Side-chain changes in a minibinder against DinB

The binder covered a largely helical surface of damage-inducible protein DinB from Actinomycetota, where aromatic and histidine side chains were bordered by acidic loops. All structures here were computed, and each effect on binding was a model's judgment of the interface, with nothing measured.

Target sequence, possibly one domain of the protein: MCYTTRVTISIQHALRHLDWAEQKFFALLEAMPEQYLASHYGNPEWPVAVIAQHIVSGAGWYEFCLTGVFPEEPVVPTSSADFGTLRNDLAKRNAVLHAQADLEDELLTVSYEDDEFTVWRSILLSQAVQHSVEHRAQIACALEANGYQEIDLEELDAWAFARATGL

Starting binder, 84 residues: GLREDFAEFEARIGGMSPDRIARELIRLLRLASKRSSDPAVQERAKALRKIFIKFMMGSSERIQAELKSMVEESIALIRRVLAE

Predicted starting complex, target first:
């Protein structure tokens, strides 16, 4: 008798895609002419450089929620090389997310200052993916609005990831 | 204390990310709430924490504007506490 076990879909492919897409995206930012660091769309106080830092800071926030440990604050880019620093920081954050995805799901209690809230581990991991996607799209739109069109988000989507990795 | 920490914050704010500014102000408002019995200080501290958490968990441009406004109001409130 063939014993078929139904395997639930893991978040691991989504996290692999996240890491792969972020590494490529930040490498593209590192190659970007520095005149575009100040690009913005709709909010001049949120230029691409600040949004890029916020992607990494956000990943650090999810790491804190998951582990209780705040990583060091990521730099705000002032040169193209700083995007490489952010890319390396993201790799560290994503390694933590991958380790968390191997754990059983759990309703976590997060204490921040005098506030406390609860959230599922799986929801934090899902949001880490969504947060990055939304802000990378925000950056791409701001760059396009300022005349820089070399970042093609279709080269970073799940279909591109599957093709690149043989999935 | 609050006065010394806020002076350092004001000296360094120009080099801080929005995420860092908000985190520093959350800490400073907590110190202010220990110094002042004005319920507006405790309410501001709670509101800034809620907005910051929402900002870090989401990505809406609307929340970015709300955070900016909250930061400005928090700085003004700390100045008022120190002036008392």
């Amino acid at each position: 008798m063939c014993y078929t076990t139904r395997v639930t879909i893991s978040i691991q492919h989504a996290l692999r895609h996240l890491d792969w897409a972020e590494q490529k995206f930040f490498a593209l930012l590192e190659a970007m002419p520095e005149q575009y660091l100040a690009s913005h769309y709709g909010n001049p106080e949120w230029p691409v450089a600040v949004i890029a830092q916020h992607i990494v800071s956000g990943a650090g926030w999810y790491e804190f929620c998951l582990t209780g440990v705040f990583p060091e604050e990521p730099v705000v880019p002032t040169s193209s090389a700083d995007f490489g620093t952010l890319r390396n920081d993201l790799a560290k954050r994503n390694a933590v997310l991958h380790a968390q995805a191997d754990l059983e799901d759990e309703l976590l209690t997060v204490s921040y200052e005098d506030d406390e809230f609860t959230v599922w581990r799986s929801i934090l991991l899902s949001q880490a993916v969504q947060h990055s996607v939304e802000h990378r799209a925000q950056i791409a739109c701001a760059l396009e609005a300022n005349g820089y069109q070399e970042i093609d988000l279709e080269e970073l989507d799940a279909w591109a990831f599957a093709r690149a990795t043989g999935l | 204390g609050l006065r010394e920490d806020f002076a350092e914050f004001e000296a360094r704010i120009g080099g801080m990310s929005p995420d860092r500014i908000a985190r520093e102000l959350i800490r400073l408002l907590r110190l202010a709430s220990k110094r002042s019995s004005d319920p507006a200080v405790q309410e501001r501290a709670k509101a800034l924490r809620k907005i910051f958490i929402k900002f870090m968990m989401g990505s809406s441009e609307r929340i970015q504007a709300e955070l900016k406004s909250m930061v400005e109001e928090s700085i003004a409130l700390i100045r008022r506490v120190l002036a008392e």

The first variant made two substitutions in binder helix 2, P18H and R23K. P18 had rested against target W46 and V50, and R23 against target F70. Together they left predicted binding about the same, and neither was kept. H18 retained W46 and traded V50 for a hydrogen bond to the backbone of target E45, while K23 stayed on F70, so gains and losses may have balanced.

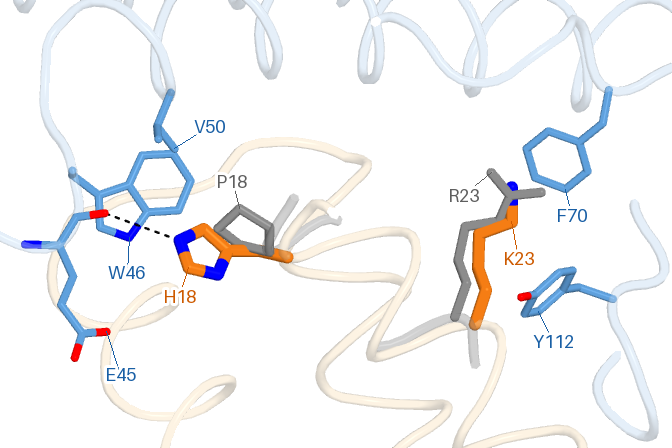
P18H and R23K, with old side chains in gray, new ones in orange, and target E45, W46, V50, F70 and Y112 in blue. Throughout, dashed lines are the polar contacts of just the one model drawn; the description keeps to bonds found in a majority of the models.

Next came R23M and R30K in the same helix, where R23 had touched target F70 and R30 had formed salt bridges with target E113 and D114. This variant was predicted to bind better and became the best design so far. M23 still met F70, and K30 bridged only to D114. An uncharged methionine plausibly suited the aromatic ring, though either substitution could have supplied the gain.

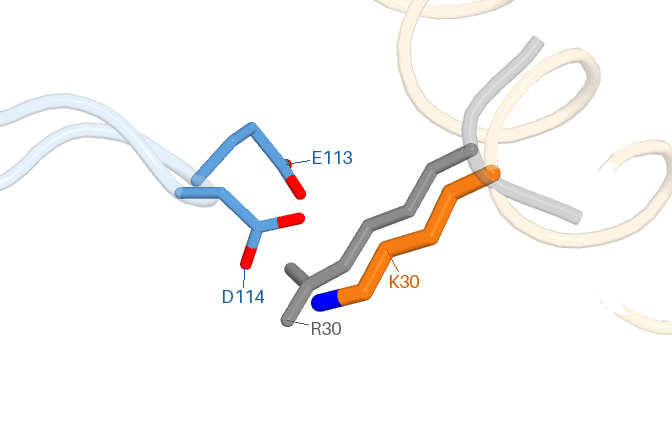
R30K beside target E113 and D114.

R49K and M56S changed helix 3. R49 had touched target E113 and formed a salt bridge with D115, while M56 had lain against target H54 and W61, with a backbone hydrogen bond to Y62. With both introduced, modelled binding was far looser. The binder could not be placed reliably, leaving no new contacts to read. Serine may have been too small and polar to cover W61, but its effect was not isolated.

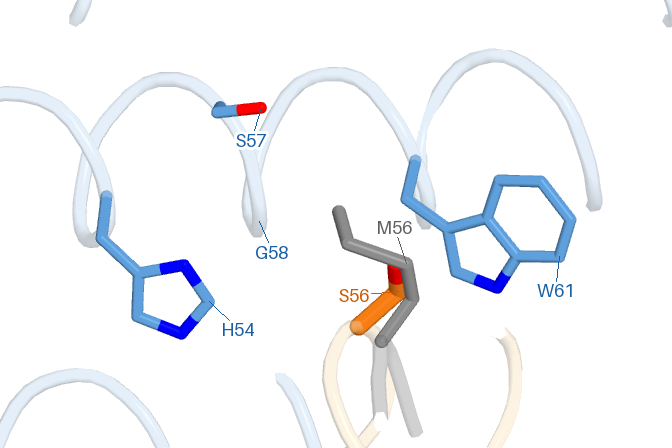
M56S with target H54, S57, G58 and W61.

M23F and I26R replaced helix 2 residues that had touched target F70 and E113, respectively. The model suggested lower affinity than before. F23 reached target F70 and Y112, and R26 met Y112 and formed salt bridges with E113 and D115. However, binder R49, F52 and I53 lost packing against target D115, Y112 and F117, respectively, so the larger side chains may have unsettled helix 3.

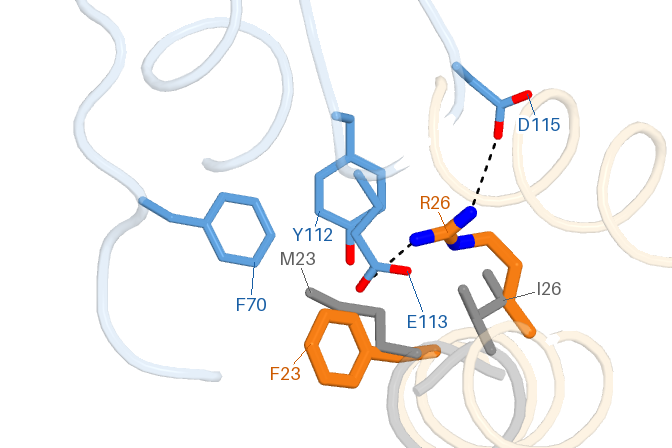
M23F and I26R among target F70, Y112, E113 and D115.

M57I altered the end of helix 3, where methionine had touched target W61 and made backbone hydrogen bonds to Y62 and Q127. Binding was expected to increase over the best design so far, and the substitution was carried forward. I57 kept those interactions and added packing against Y62, while binder R27 and K30 reached target E113 and binder K34 paired with target D114. The branched side chain may have seated the binder better against that acidic loop.

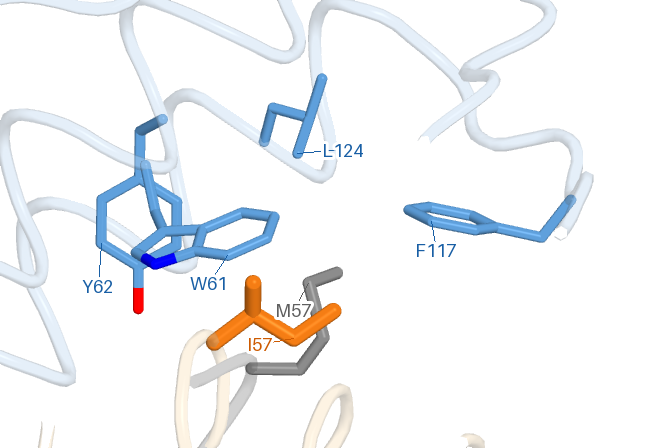
M57I with target W61, Y62, F117 and L124.

M23R restored the starting arginine where methionine had contacted target F70. Introduced into the best design so far, it produced a large predicted loss in binding. No dependable arrangement of the complex emerged, so contacts could not explain the loss, but the result suggested that methionine had mattered in the earlier pair with R30K.

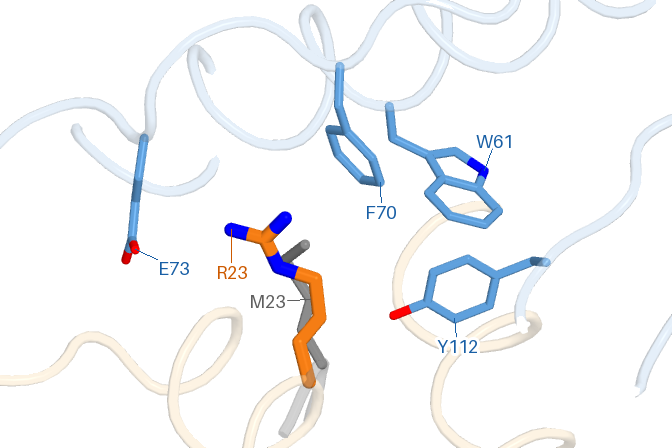
M23R near target W61, F70, E73 and Y112.

Consider M56G with G58E. Binder M56 had leaned on target W61, and binder G58, in the following loop, had only grazed target Y62, Q127, H131 and H135. The pair hurt predicted binding badly and left the binder's position uncertain. Stripping a side chain from W61 and crowding glutamate into a glycine site were both plausible causes.

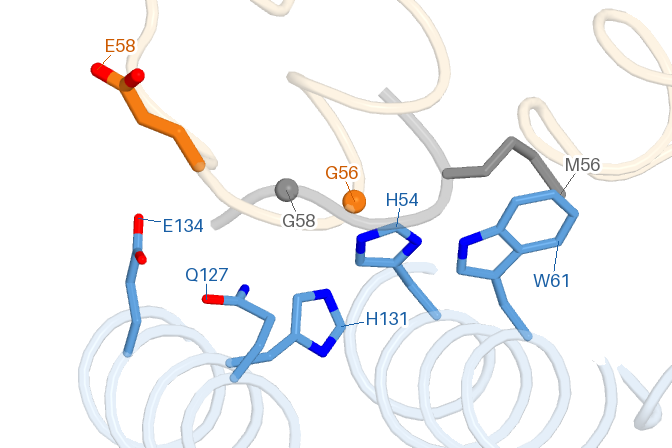
M56G and G58E with target H54, W61, Q127, H131 and E134.

I26L and F55M spanned helices 2 and 3. I26 had sat against target Y112 and E113, and F55 against target W46 and H54. This variant was computed to bind far worse, and it gave no trustworthy bound structure. Both replacements were hydrophobic, which suggested that shape or aromatic character mattered at one or both sites.

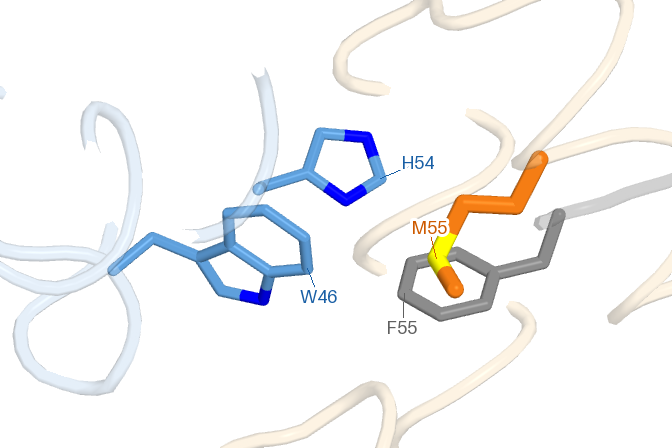
F55M beside target W46 and H54.

E61Y lay in binder helix 4, where glutamate had touched and hydrogen-bonded to target Q138. With tyrosine introduced, the prediction was tighter binding, and this became the best design so far. Y61 lay against Q138, while nearby binder S59 and S60 gained hydrogen bonds to target E134, and S60 also to H135. Removing a negative charge near E134 may have let this stretch settle closer.

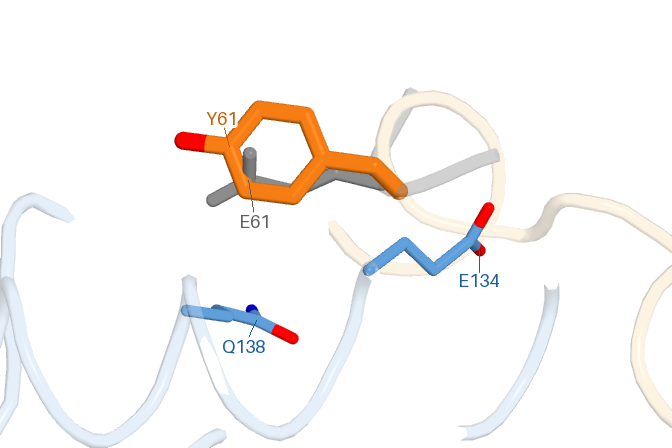
E61Y with target E134 and Q138.

M56L was paired with I57M, a return to the starting residue. Both old side chains had touched target W61, and I57 had also met Y62 and F117. The model put affinity higher than before, and both were kept. L56 stayed on W61, while M57 contacted target W61, C65 and F117, with backbone hydrogen bonds to Y62 and Q127. Binder I53 also regained W61. Since isoleucine had been favored beside M56, the preference at 57 may have depended on its neighbor, or leucine may have outweighed a cost of reverting.

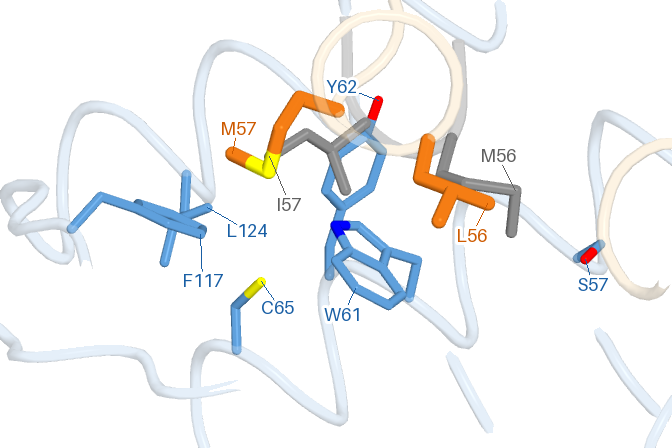
M56L and I57M among target W61, Y62, C65, F117 and L124.

M23R was tried again in this new setting, where M23 touched target F70 and Y112 and made a backbone hydrogen bond to Y112. Binding was expected to decrease relative to the best design so far. R23 still met both rings and hydrogen-bonded to Y112, so the contacts gave little explanation. Partly burying a charge may have been the cost.

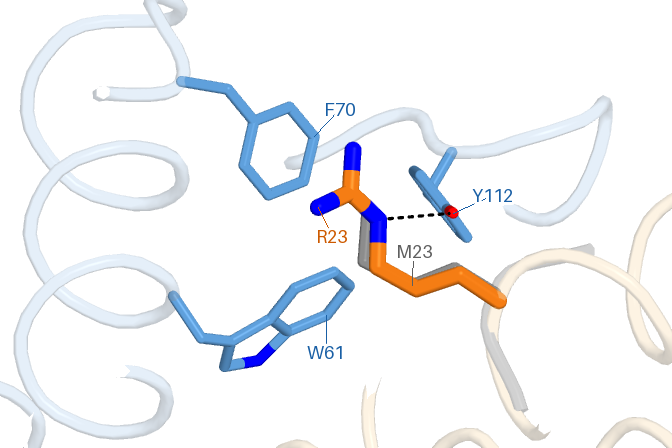
M23R with target W61, F70 and Y112.

M23F and L56M replaced the methionine against target F70 and Y112 and the leucine against target W61. Added to the best design so far, they produced a loss in computed binding. F23 touched all three rings and M56 stayed on W61, but binder I53 shifted from W61 to target D115. Phenylalanine at 23 had now appeared in two unfavorable pairs, hinting at excess bulk, though it was not tested alone.

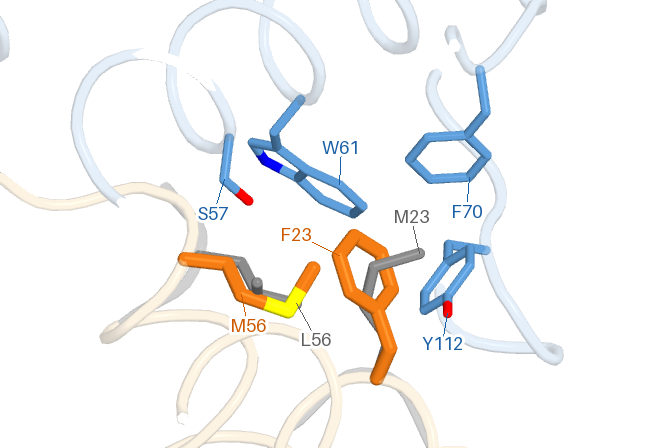
M23F and L56M with target S57, W61, F70 and Y112.

Now take L56F, which changed only the leucine resting on target W61. It hurt predicted binding. F56 kept W61 and added a backbone hydrogen bond to target Y62, but binder I53 lost W61 and binder G58 lost its backbone hydrogen bond to target Q127. The ring probably took up room that its neighbors needed.

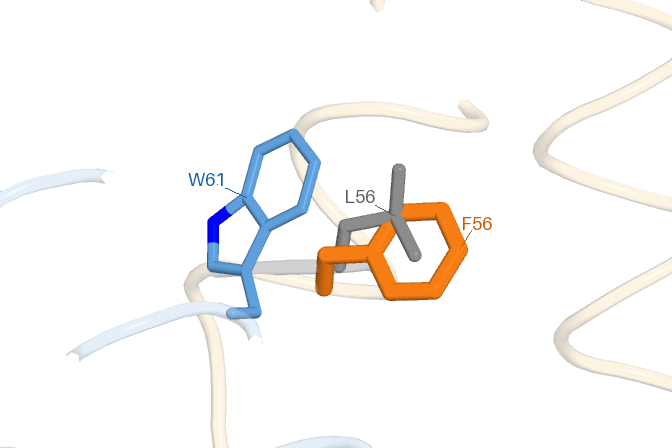
L56F beside target W61.

D19R reversed a charge in helix 2, where aspartate had hydrogen-bonded to target H54 and S57. The variant was predicted to bind worse. R19 kept the S57 bond and reached target W61, but gave up H54, and binder R20, I53 and Y61 each lost packing. A short hydrogen-bond acceptor seemed to fit here better than a long, positive side chain.

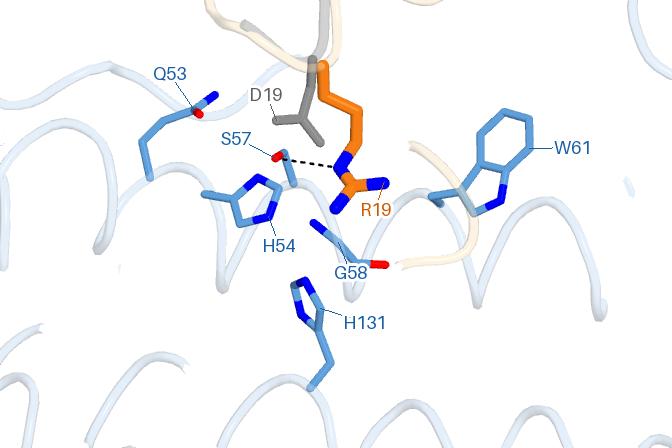
D19R with target Q53, H54, S57, W61 and H131.

F55Y added a hydroxyl to the binder ring lying against target W46 and H54. With it in place, modelled binding became far looser. Y55 kept both partners, but binder D19 lost its hydrogen bond to H54 and its packing against target S57, even as some contacts formed elsewhere. The hydroxyl may have disturbed that polar arrangement, although the contacts did not fully explain so large a drop.

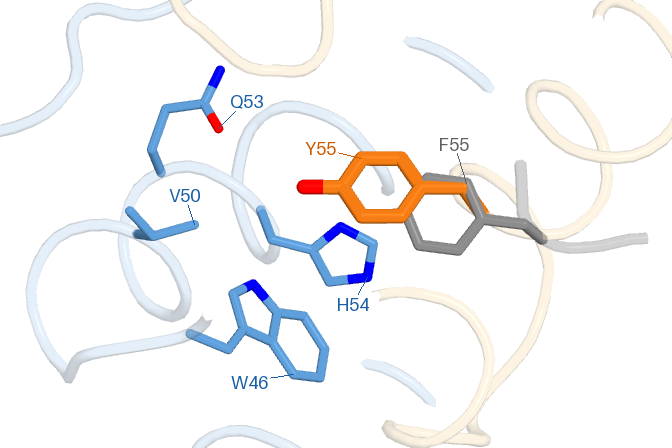
F55Y among target W46, V50, Q53 and H54.

F55P and M57E replaced that same phenylalanine, against target W46 and H54, and the methionine against target W61, C65 and F117. The model suggested much lower affinity. P55 merely brushed H54, and E57 kept W61 and its backbone hydrogen bonds but lost C65 and F117. Proline in a helix and a charge in a nonpolar patch could each have contributed.

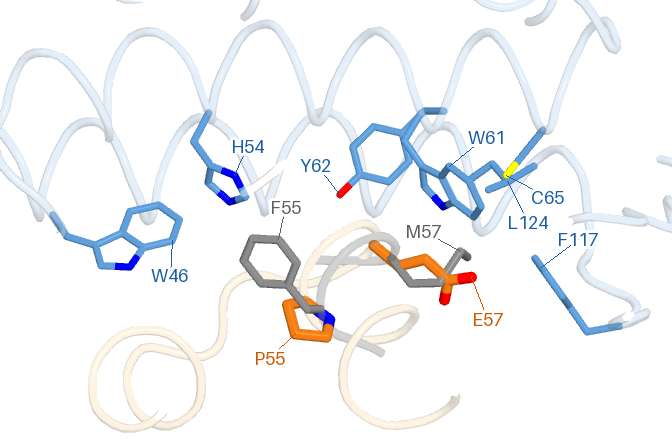
F55P and M57E with target W46, H54, W61, Y62, C65 and F117.

The best design overall carried R23M, R30K, M56L and E61Y, with position 57 back at methionine. It was predicted to bind far better than the starting design, and its interface was modelled with confidence.

Final binder: GLREDFAEFEARIGGMSPDRIAMELIRLLKLASKRSSDPAVQERAKALRKIFIKFLMGSSYRIQAELKSMVEESIALIRRVLAE

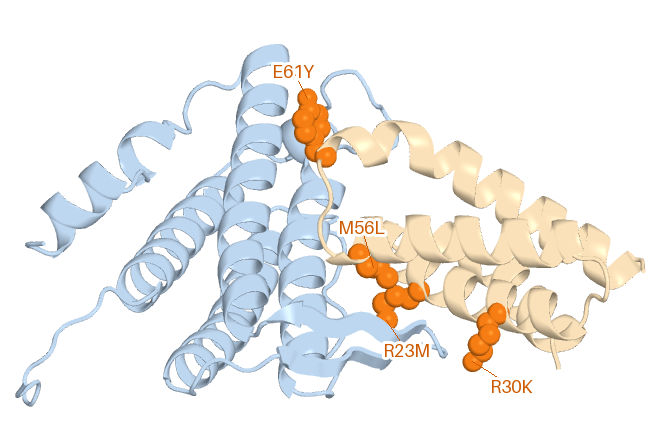
The whole final complex, with the target in pale blue, the binder in pale orange and side chains that differ from the start as orange spheres.

Against this target, the predictions favored a closely fitted hydrophobic center on binder helix 3: phenylalanine at 55 against target W46 and H54, leucine at 56 on W61, and methionine at 57 reaching W61, C65 and F117. Isoleucine also served at 57 beside M56. On helix 2, they favored methionine at 23 against target F70 and Y112, and aspartate at 19 bonding to H54 and S57. Binder I26 and G58 were retained, though they were only ever changed in pairs. At the edges, the favored design set K30, K34 and R49 against the target's acidic E113 to D115 stretch, and tyrosine at 61 against target E134 and Q138.

The predictions argued against arginine at binder positions 19 and 23, tyrosine at 55 and phenylalanine at 56. Less directly, the paired substitutions counted against added bulk at 23 and 26, removing the ring at 55, shrinking 56 to serine or glycine, and placing glutamate at 57 or 58.